The target is a stress-response A/B barrel domain-containing protein from Rhodotorula, possibly a single domain of it. Its site spans helices, strands and loops, mixing hydrophobic side chains with charged ones.

Target sequence: MPPVYRVILVQYKADLDSEAKERIARGYLALAEQCKRDGQSYFTVGGGANISQEGLSGTTEQAFVVTFPSREDLDYFIRHDPVRAKYKEQIMPSFEELRVADFEENVFG

Starting design, a 63-residue minibinder: QTRTEREAIAYAAMLRLQQEASRQGKDPASPAVKREIRRHLLEVKGLTEAEVDHVMRLWFAFE

Predicted structure:
């Protein structure tokens, strides 16, 4: 089974300062250690500030890539993980726009 | 109340309503549950149409 990726592109509310943006981002990274399935961490996450210079990323300020071993783990993350659900609810008001794509590695159809 | 505070109230309500739908065996992202959420945000939480459009779009995009 191929790994599954979630890509998240973030634009924050205009009045959010850089310290708050960094705190939110680091809290999102921390979910990889805080979220458990049967007592075990089940995904990894990386992210960073948008450094694109080709004019093709719109209003994106930060990006994250979440890696799951399976679709079942992504489904658990979305539907059942209480730590993730609580953090999502806390941070959603800080976003102006979000774009999300989920895909299996090297599967295009 | 600020727009951000109203949105925070909306996101908390959406989470609770989805959890409630799941406990009832419903699909929390179904059109029926989304209509219930929209009605609740408009009628109980007093958000404007534009505010509801925004928060629901983002919440369900980041599902």
């Amino acid at each position: 089974m191929p790994p599954v990726y979630r890509v998240i592109l973030v634009q924050y509310k205009a009045d959010l300062d850089s310290e708050a943006k960094e705190r939110i981002a680091r809290g999102y990274l921390a979910l990889a250690e805080q979220c458990k399935r049967d007592g075990q961490s089940y995904f990894t996450v990386g992210g960073g500030a948008n450094i694109s210079q080709e004019g093709l990323s719109g209003t994106t300020e930060q990006a994250f890539v979440v890696t799951f071993p399976s679709r079942e783990d992504l489904d658990y993350f979305i539907r059942h993980d209480p730590v993730r659900a609580k953090y999502k609810e806390q941070i959603m008001p800080s976003f102006e726009e979000l774009r999300v794509a989920d895909f299996e590695e090297n599967v295009f159809g | 109340q600020t727009r951000t505070e109203r949105e925070a109230i909306a996101y908390a309500a959406m989470l609770r309503l989805q959890q409630e739908a799941s406990r009832q065996g419903k699909d929390p992202a179904s059109p029926a549950v989304k209509r219930e959420i929209r009605r609740h945000l408009l009628e109980v939480k007093g958000l404007t149409e534009a505010e509801v459009d925004h928060v629901m779009r983002l919440w369900f995009a980041f599902e």

All structures and binding effects here are computed predictions, with no experimental measurement behind them. Each trial alters the binder of the reference, the best design so far, which is initially the starting design.

Trial 1 makes the substitutions L58M and W59Y in helix 3. L58 touches the target's F95, while W59 lies against its K88, E89 and M92. Introducing the pair is predicted to lower binding sharply. M58 adds contact with E97 and L98, but Y59 loses E89 and M92, so the smaller ring may be the problem.

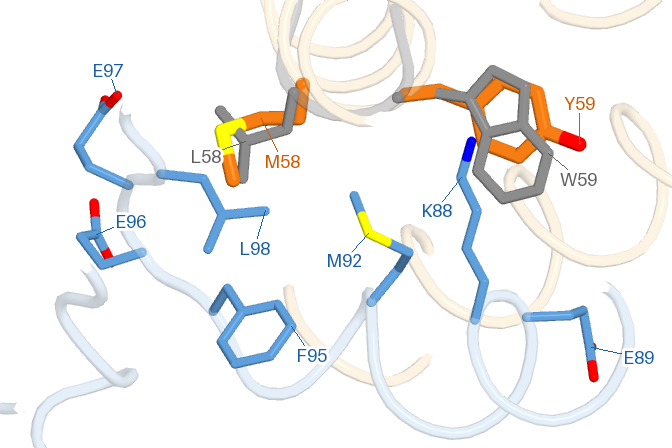
L58M and W59Y near the target's K88, M92 and F95, with old side chains gray, new ones orange and target residues blue. Throughout, dashed lines are the polar contacts of just the one model drawn; the text goes by what most predictions agree on, which may be fewer bonds.

Trial 2 combines Y11V and E63D. Y11, in helix 1, covers the target's M92 and P93, and the terminal E63 makes backbone hydrogen bonds with its R6 and R84. Following these changes, predicted binding is greatly reduced. V11 loses P93, and D63 gains a salt bridge with K88 but loses R84. Either shortened side chain could be responsible.

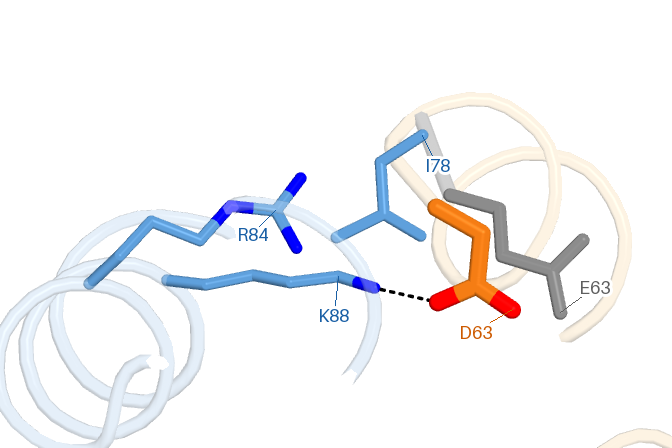
E63D beside the target's I78, R84 and K88.

Trial 3 tests L15Q, where the helix 1 leucine rests against the target's A85 and E89. With L15Q in place, the target is predicted to be engaged better than by the reference. Glutamine keeps both contacts and hydrogen bonds to E89 and the backbone of A85, which plausibly suits this partly polar patch. This design becomes the reference.

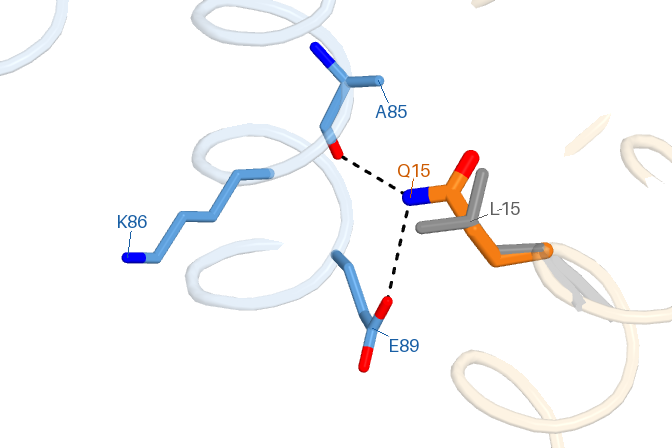
L15Q beside the target's A85, K86 and E89.

Trial 4 tries A8V, at a helix 1 alanine touching the target's P93. Introducing it is expected to leave binding about the same. Valine touches the same proline and apparently fits without adding anything, so alanine stays.

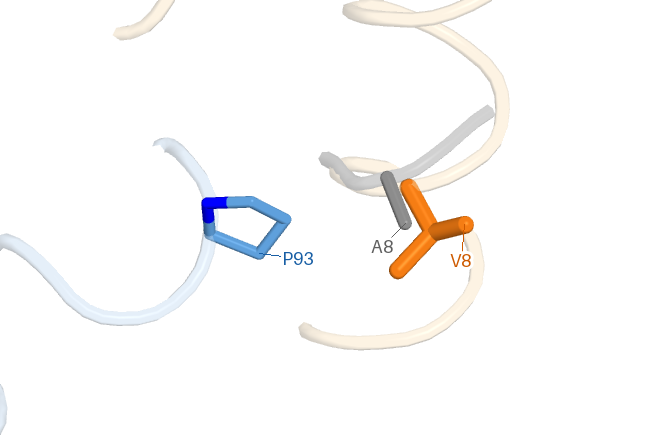
A8V beside the target's P93.

Trial 5 makes W59M, replacing the tryptophan that lies against the target's K88 and M92. Following the substitution, modelled binding is much reduced. Methionine still touches K88 but loses the backbone hydrogen bond to it, along with the M92 contact. A broad indole ring seems to span this surface as neither methionine nor tyrosine does.

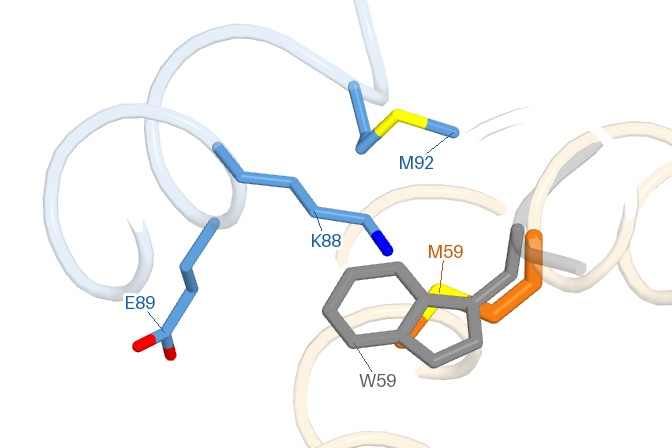
W59M beside the target's K88, E89 and M92.

Trial 6 pairs F62M with E63R in the binder's tail. F62 sits among the target's I8, Y28, K88, M92 and L98, and E63 bonds through its backbone to R6 and R84. With both in place, the target is predicted to be engaged better. M62 touches I8, L98 and V100. R63 keeps the backbone bonds, meets I78 and forms a salt bridge with D102, despite the like charge of R6 nearby. Either substitution could explain the gain, and both are carried forward.

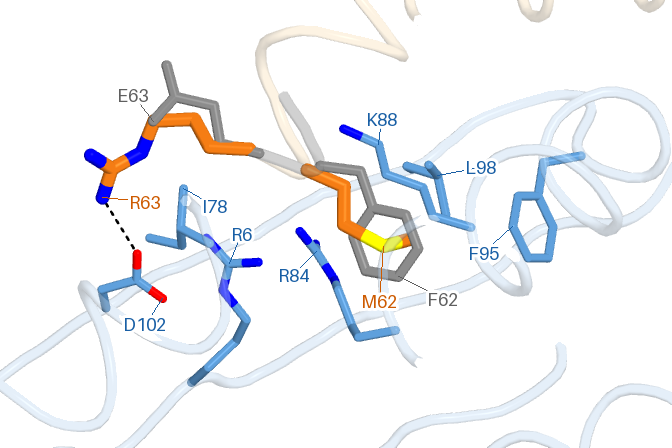
F62M and E63R among the target's R6, I78, L98 and D102.

Trial 7 brings M14I, Q15L, A29S and H54F. M14 and A29 have no lasting target contact, Q15 hydrogen bonds to the target's A85 and E89, and H54 grazes its F95 and E96. Introducing the set is predicted to raise binding, and it becomes the reference. I14 and S29 remain out of contact, L15 keeps the packing without the hydrogen bonds, and F54 settles against E96. The neighboring L58 also reaches the target's M92. Closer packing along helix 3 may help, though the credit cannot be divided. The glutamine's bonds are evidently dispensable in this combination.

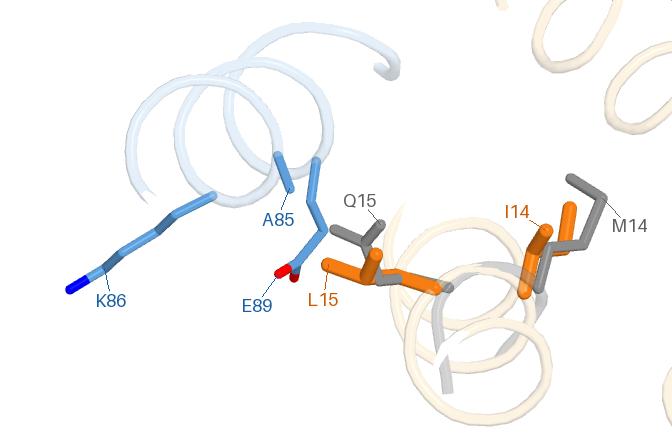
Q15L and M14I, with the target's A85, K86 and E89.

Trial 8 combines E7I and L15F in helix 1. E7 forms a salt bridge with the target's K13, and L15 touches its A85 and E89. Following these substitutions, predicted binding is greatly reduced, and the binder cannot be placed reliably. The lost charge pair or the bulkier ring could be the cause.

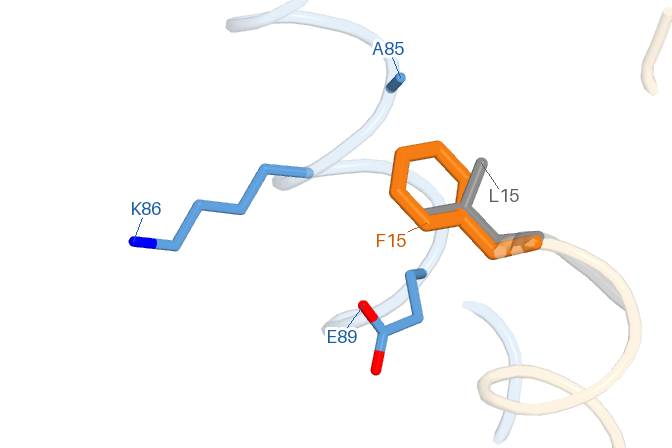
L15F overlaid on the reference pose, beside the target's A85, K86 and E89.

Trial 9 makes L15I, D27A, L58V and R63K. L15 touches the target's A85 and E89, and L58 its M92, F95, E97 and L98. D27 and R63 pair with its R79 and D102, respectively. With these in place, the target is predicted to be engaged far worse, and the binding position is uncertain. Three substitutions look conservative, but β-branched isoleucine and valine suit helices less well than leucine, and alanine removes a salt bridge. No single cause can be identified.

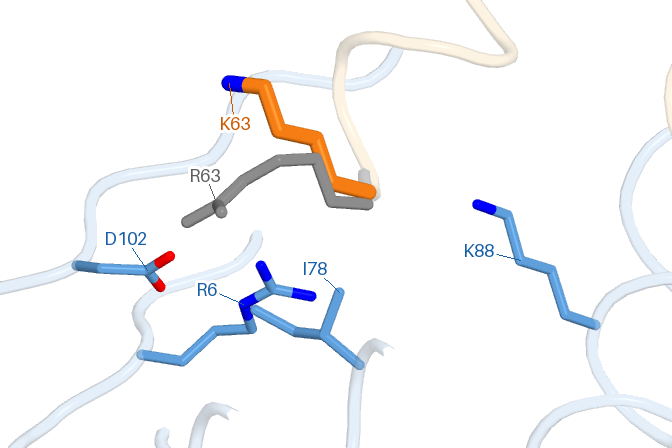
R63K with the target's R6, I78, K88 and D102.

Trial 10 tests E7G, Y11N, D27G and R57Y. The binder's E7, D27 and R57 form salt bridges with the target's K13, R79 and E97, respectively, while Y11 covers M92 and P93. Introducing all four is expected to lower binding steeply. No dependable complex emerges, probably because so much charge pairing and hydrophobic surface disappear together.

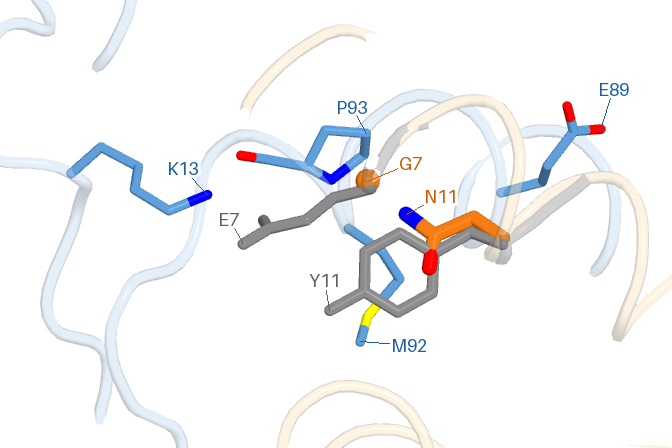
Y11N and E7G overlaid on the reference pose, near the target's K13, M92 and P93.

Trial 11 tries M62W, where methionine nestles among the target's I8, K88, L98 and V100. Following this substitution, computed binding is reduced. Tryptophan keeps those contacts and adds Y28, I91, M92 and F95, so lost contacts cannot explain the result. The large, rigid ring may fit the pocket awkwardly.

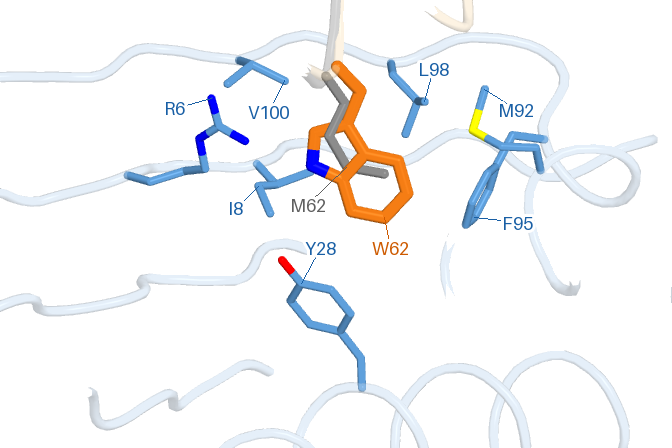
M62W among the target's I8, Y28, M92, F95, L98 and V100.

Trial 12 brings R3W, L15Y, P28F and R57E. R3 and R57 pair with the target's E96 and E97, L15 touches A85 and E89, and the binder's P28 only brushes R79. With these in place, predicted engagement is far worse than the reference's, with no trustworthy placement. Removing both arginines and adding a negative charge near the target's glutamates is one plausible cause.

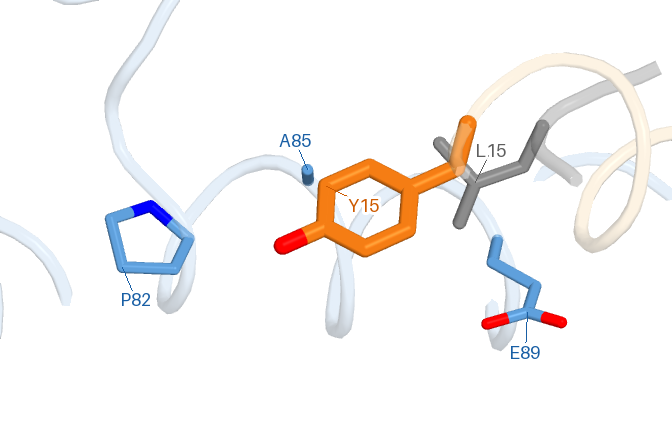
L15Y with the target's P82, A85 and E89.

Trial 13 combines E7R, L15Y, R57Y and A61M. E7 and R57 pair with the target's K13 and E97, L15 meets A85 and E89, and A61 skims L98 and V100. Introducing them is predicted to lower binding greatly, leaving the complex poorly defined. Arginine might repel K13, or the bulkier residues might crowd the interface.

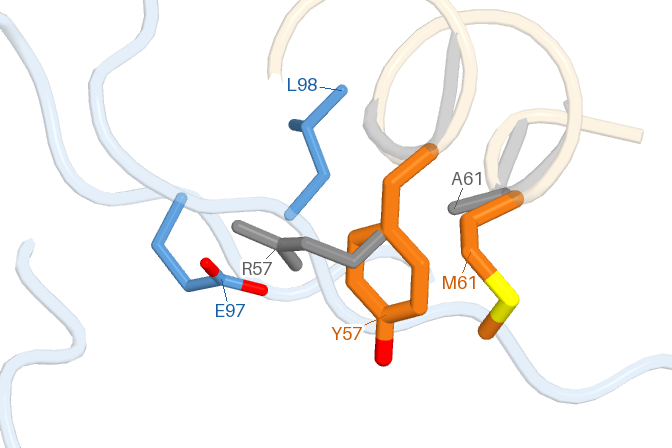
R57Y and A61M overlaid on the reference pose, near the target's E97 and L98.

Trial 14 tests F54L, at the helix 3 ring lying against the target's E96. Following the substitution, predicted binding is reduced. Leucine hardly reaches E96, and the binder's L58 loses the target's M92 and F95. This suggests that phenylalanine both covers the target and helps seat its neighbor.

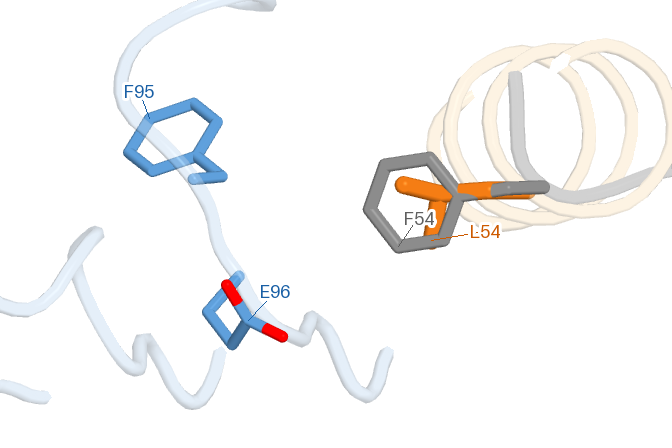
F54L beside the target's F95 and E96.

Trial 15 makes Q1M, R3Q, M62L and R63E. Q1 has no stable contact, R3 pairs with the target's E96 near its like-charged K13, M62 occupies the pocket by I8, and R63 pairs with D102. With these in place, the target is predicted to be engaged about as well, and the reference stays. L62 keeps I8, K88 and L98, and E63 keeps the backbone bonds to R6 and R84. Both salt bridges vanish, so they appear nonessential, although relief of repulsion from K13 and R6 may offset their loss.

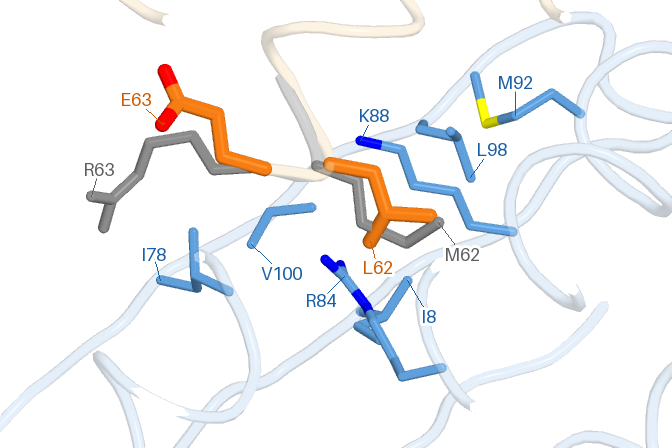
M62L and R63E among the target's I8, R84, K88 and L98.

Trial 16 tries A8L, again at the alanine facing the target's P93. Introducing it is expected to lower binding. Leucine still touches P93, but the binder's W59 loses the target's E89. There may be room here for valine but not for a longer side chain.

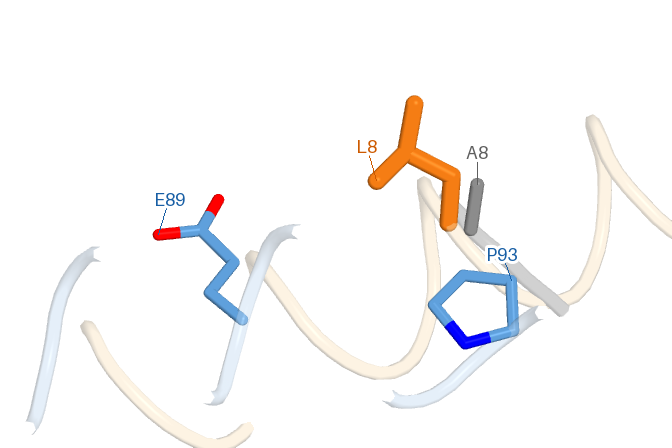
A8L beside the target's E89 and P93.

Trial 17 combines E7K, A12E, M62A and R63K. E7 pairs with the target's K13, A12 touches E89, M62 occupies the pocket by I8, and R63 pairs with D102. Following these changes, modelled binding is greatly reduced, and no reliable arrangement is found. Likely contributors are the like charges placed near K13 and E89 and the largely emptied pocket.

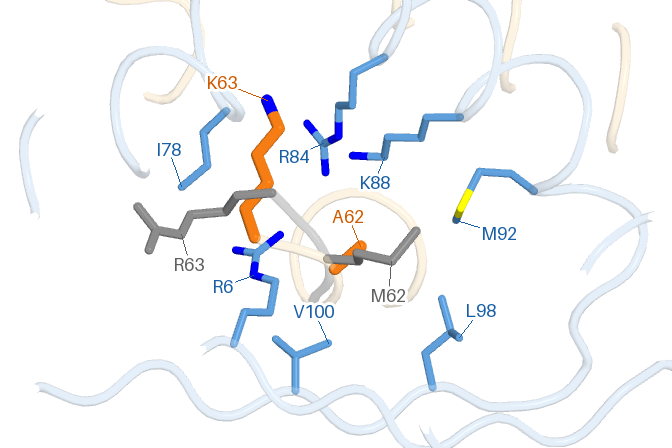
M62A and R63K overlaid on the reference pose, among the target's R6, L98, V100 and D102.

Trial 18 tests R57I, at the helix 3 arginine paired with the target's E97. With R57I in place, the target is predicted to be engaged worse. Isoleucine makes no lasting contact, suggesting that this position needs arginine's reach and positive charge.

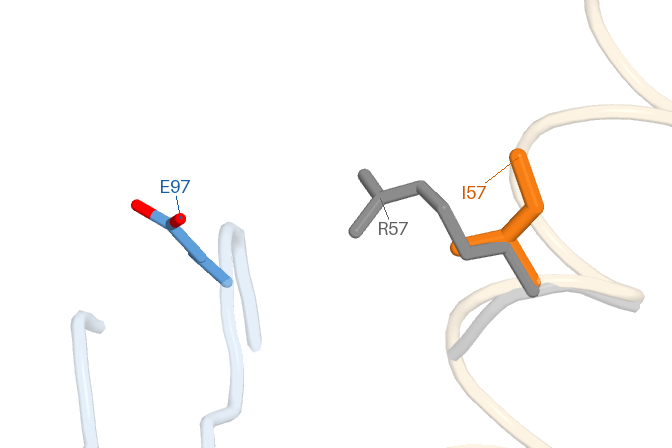
R57I beside the target's E97.

The best design overall comes from trial 7 and carries M14I, A29S, H54F, F62M and E63R, with position 15 back at leucine. It is predicted to bind far better than the starting design, through a confidently modelled interface.

Final design: QTRTEREAIAYAAILRLQQEASRQGKDPSSPAVKREIRRHLLEVKGLTEAEVDFVMRLWFAMR

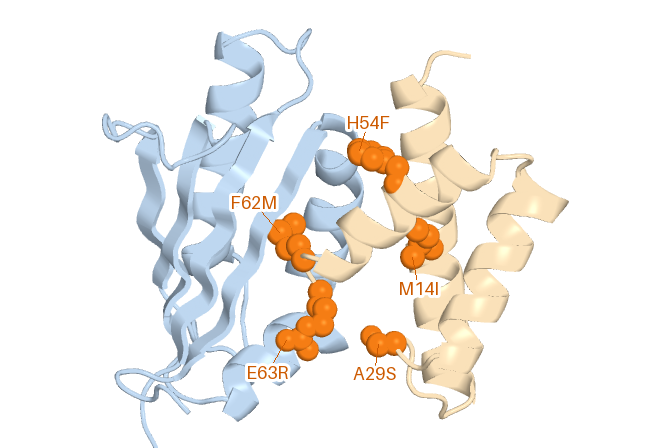
The final complex, with the target pale blue, the binder pale orange and side chains that differ from the start as orange spheres.

For this target, the predictions favor a closely fitted hydrophobic center on helix 3 and the tail. That means tryptophan at binder position 59 across the target's K88, E89 and M92, phenylalanine at 54 against E96, and a medium-sized side chain such as methionine or leucine at 62, by I8 and L98. Along helix 1, they favor alanine or valine at 8, facing P93, and leucine or glutamine at 15, facing A85 and E89.

Around this center, they favor arginine at 57 opposite the target's E97. Keeping E7 opposite K13, Y11 over M92 and P93, D27 opposite R79 and L58 against F95 also looks prudent, though these binder residues were only changed alongside others. Position 63 keeps its backbone bonds to the target's R6 and R84 as either arginine or glutamate. The predictions argue against shrinking the rings at 54 and 59, overfilling 8 or 62, and removing or reversing several charge pairs at once.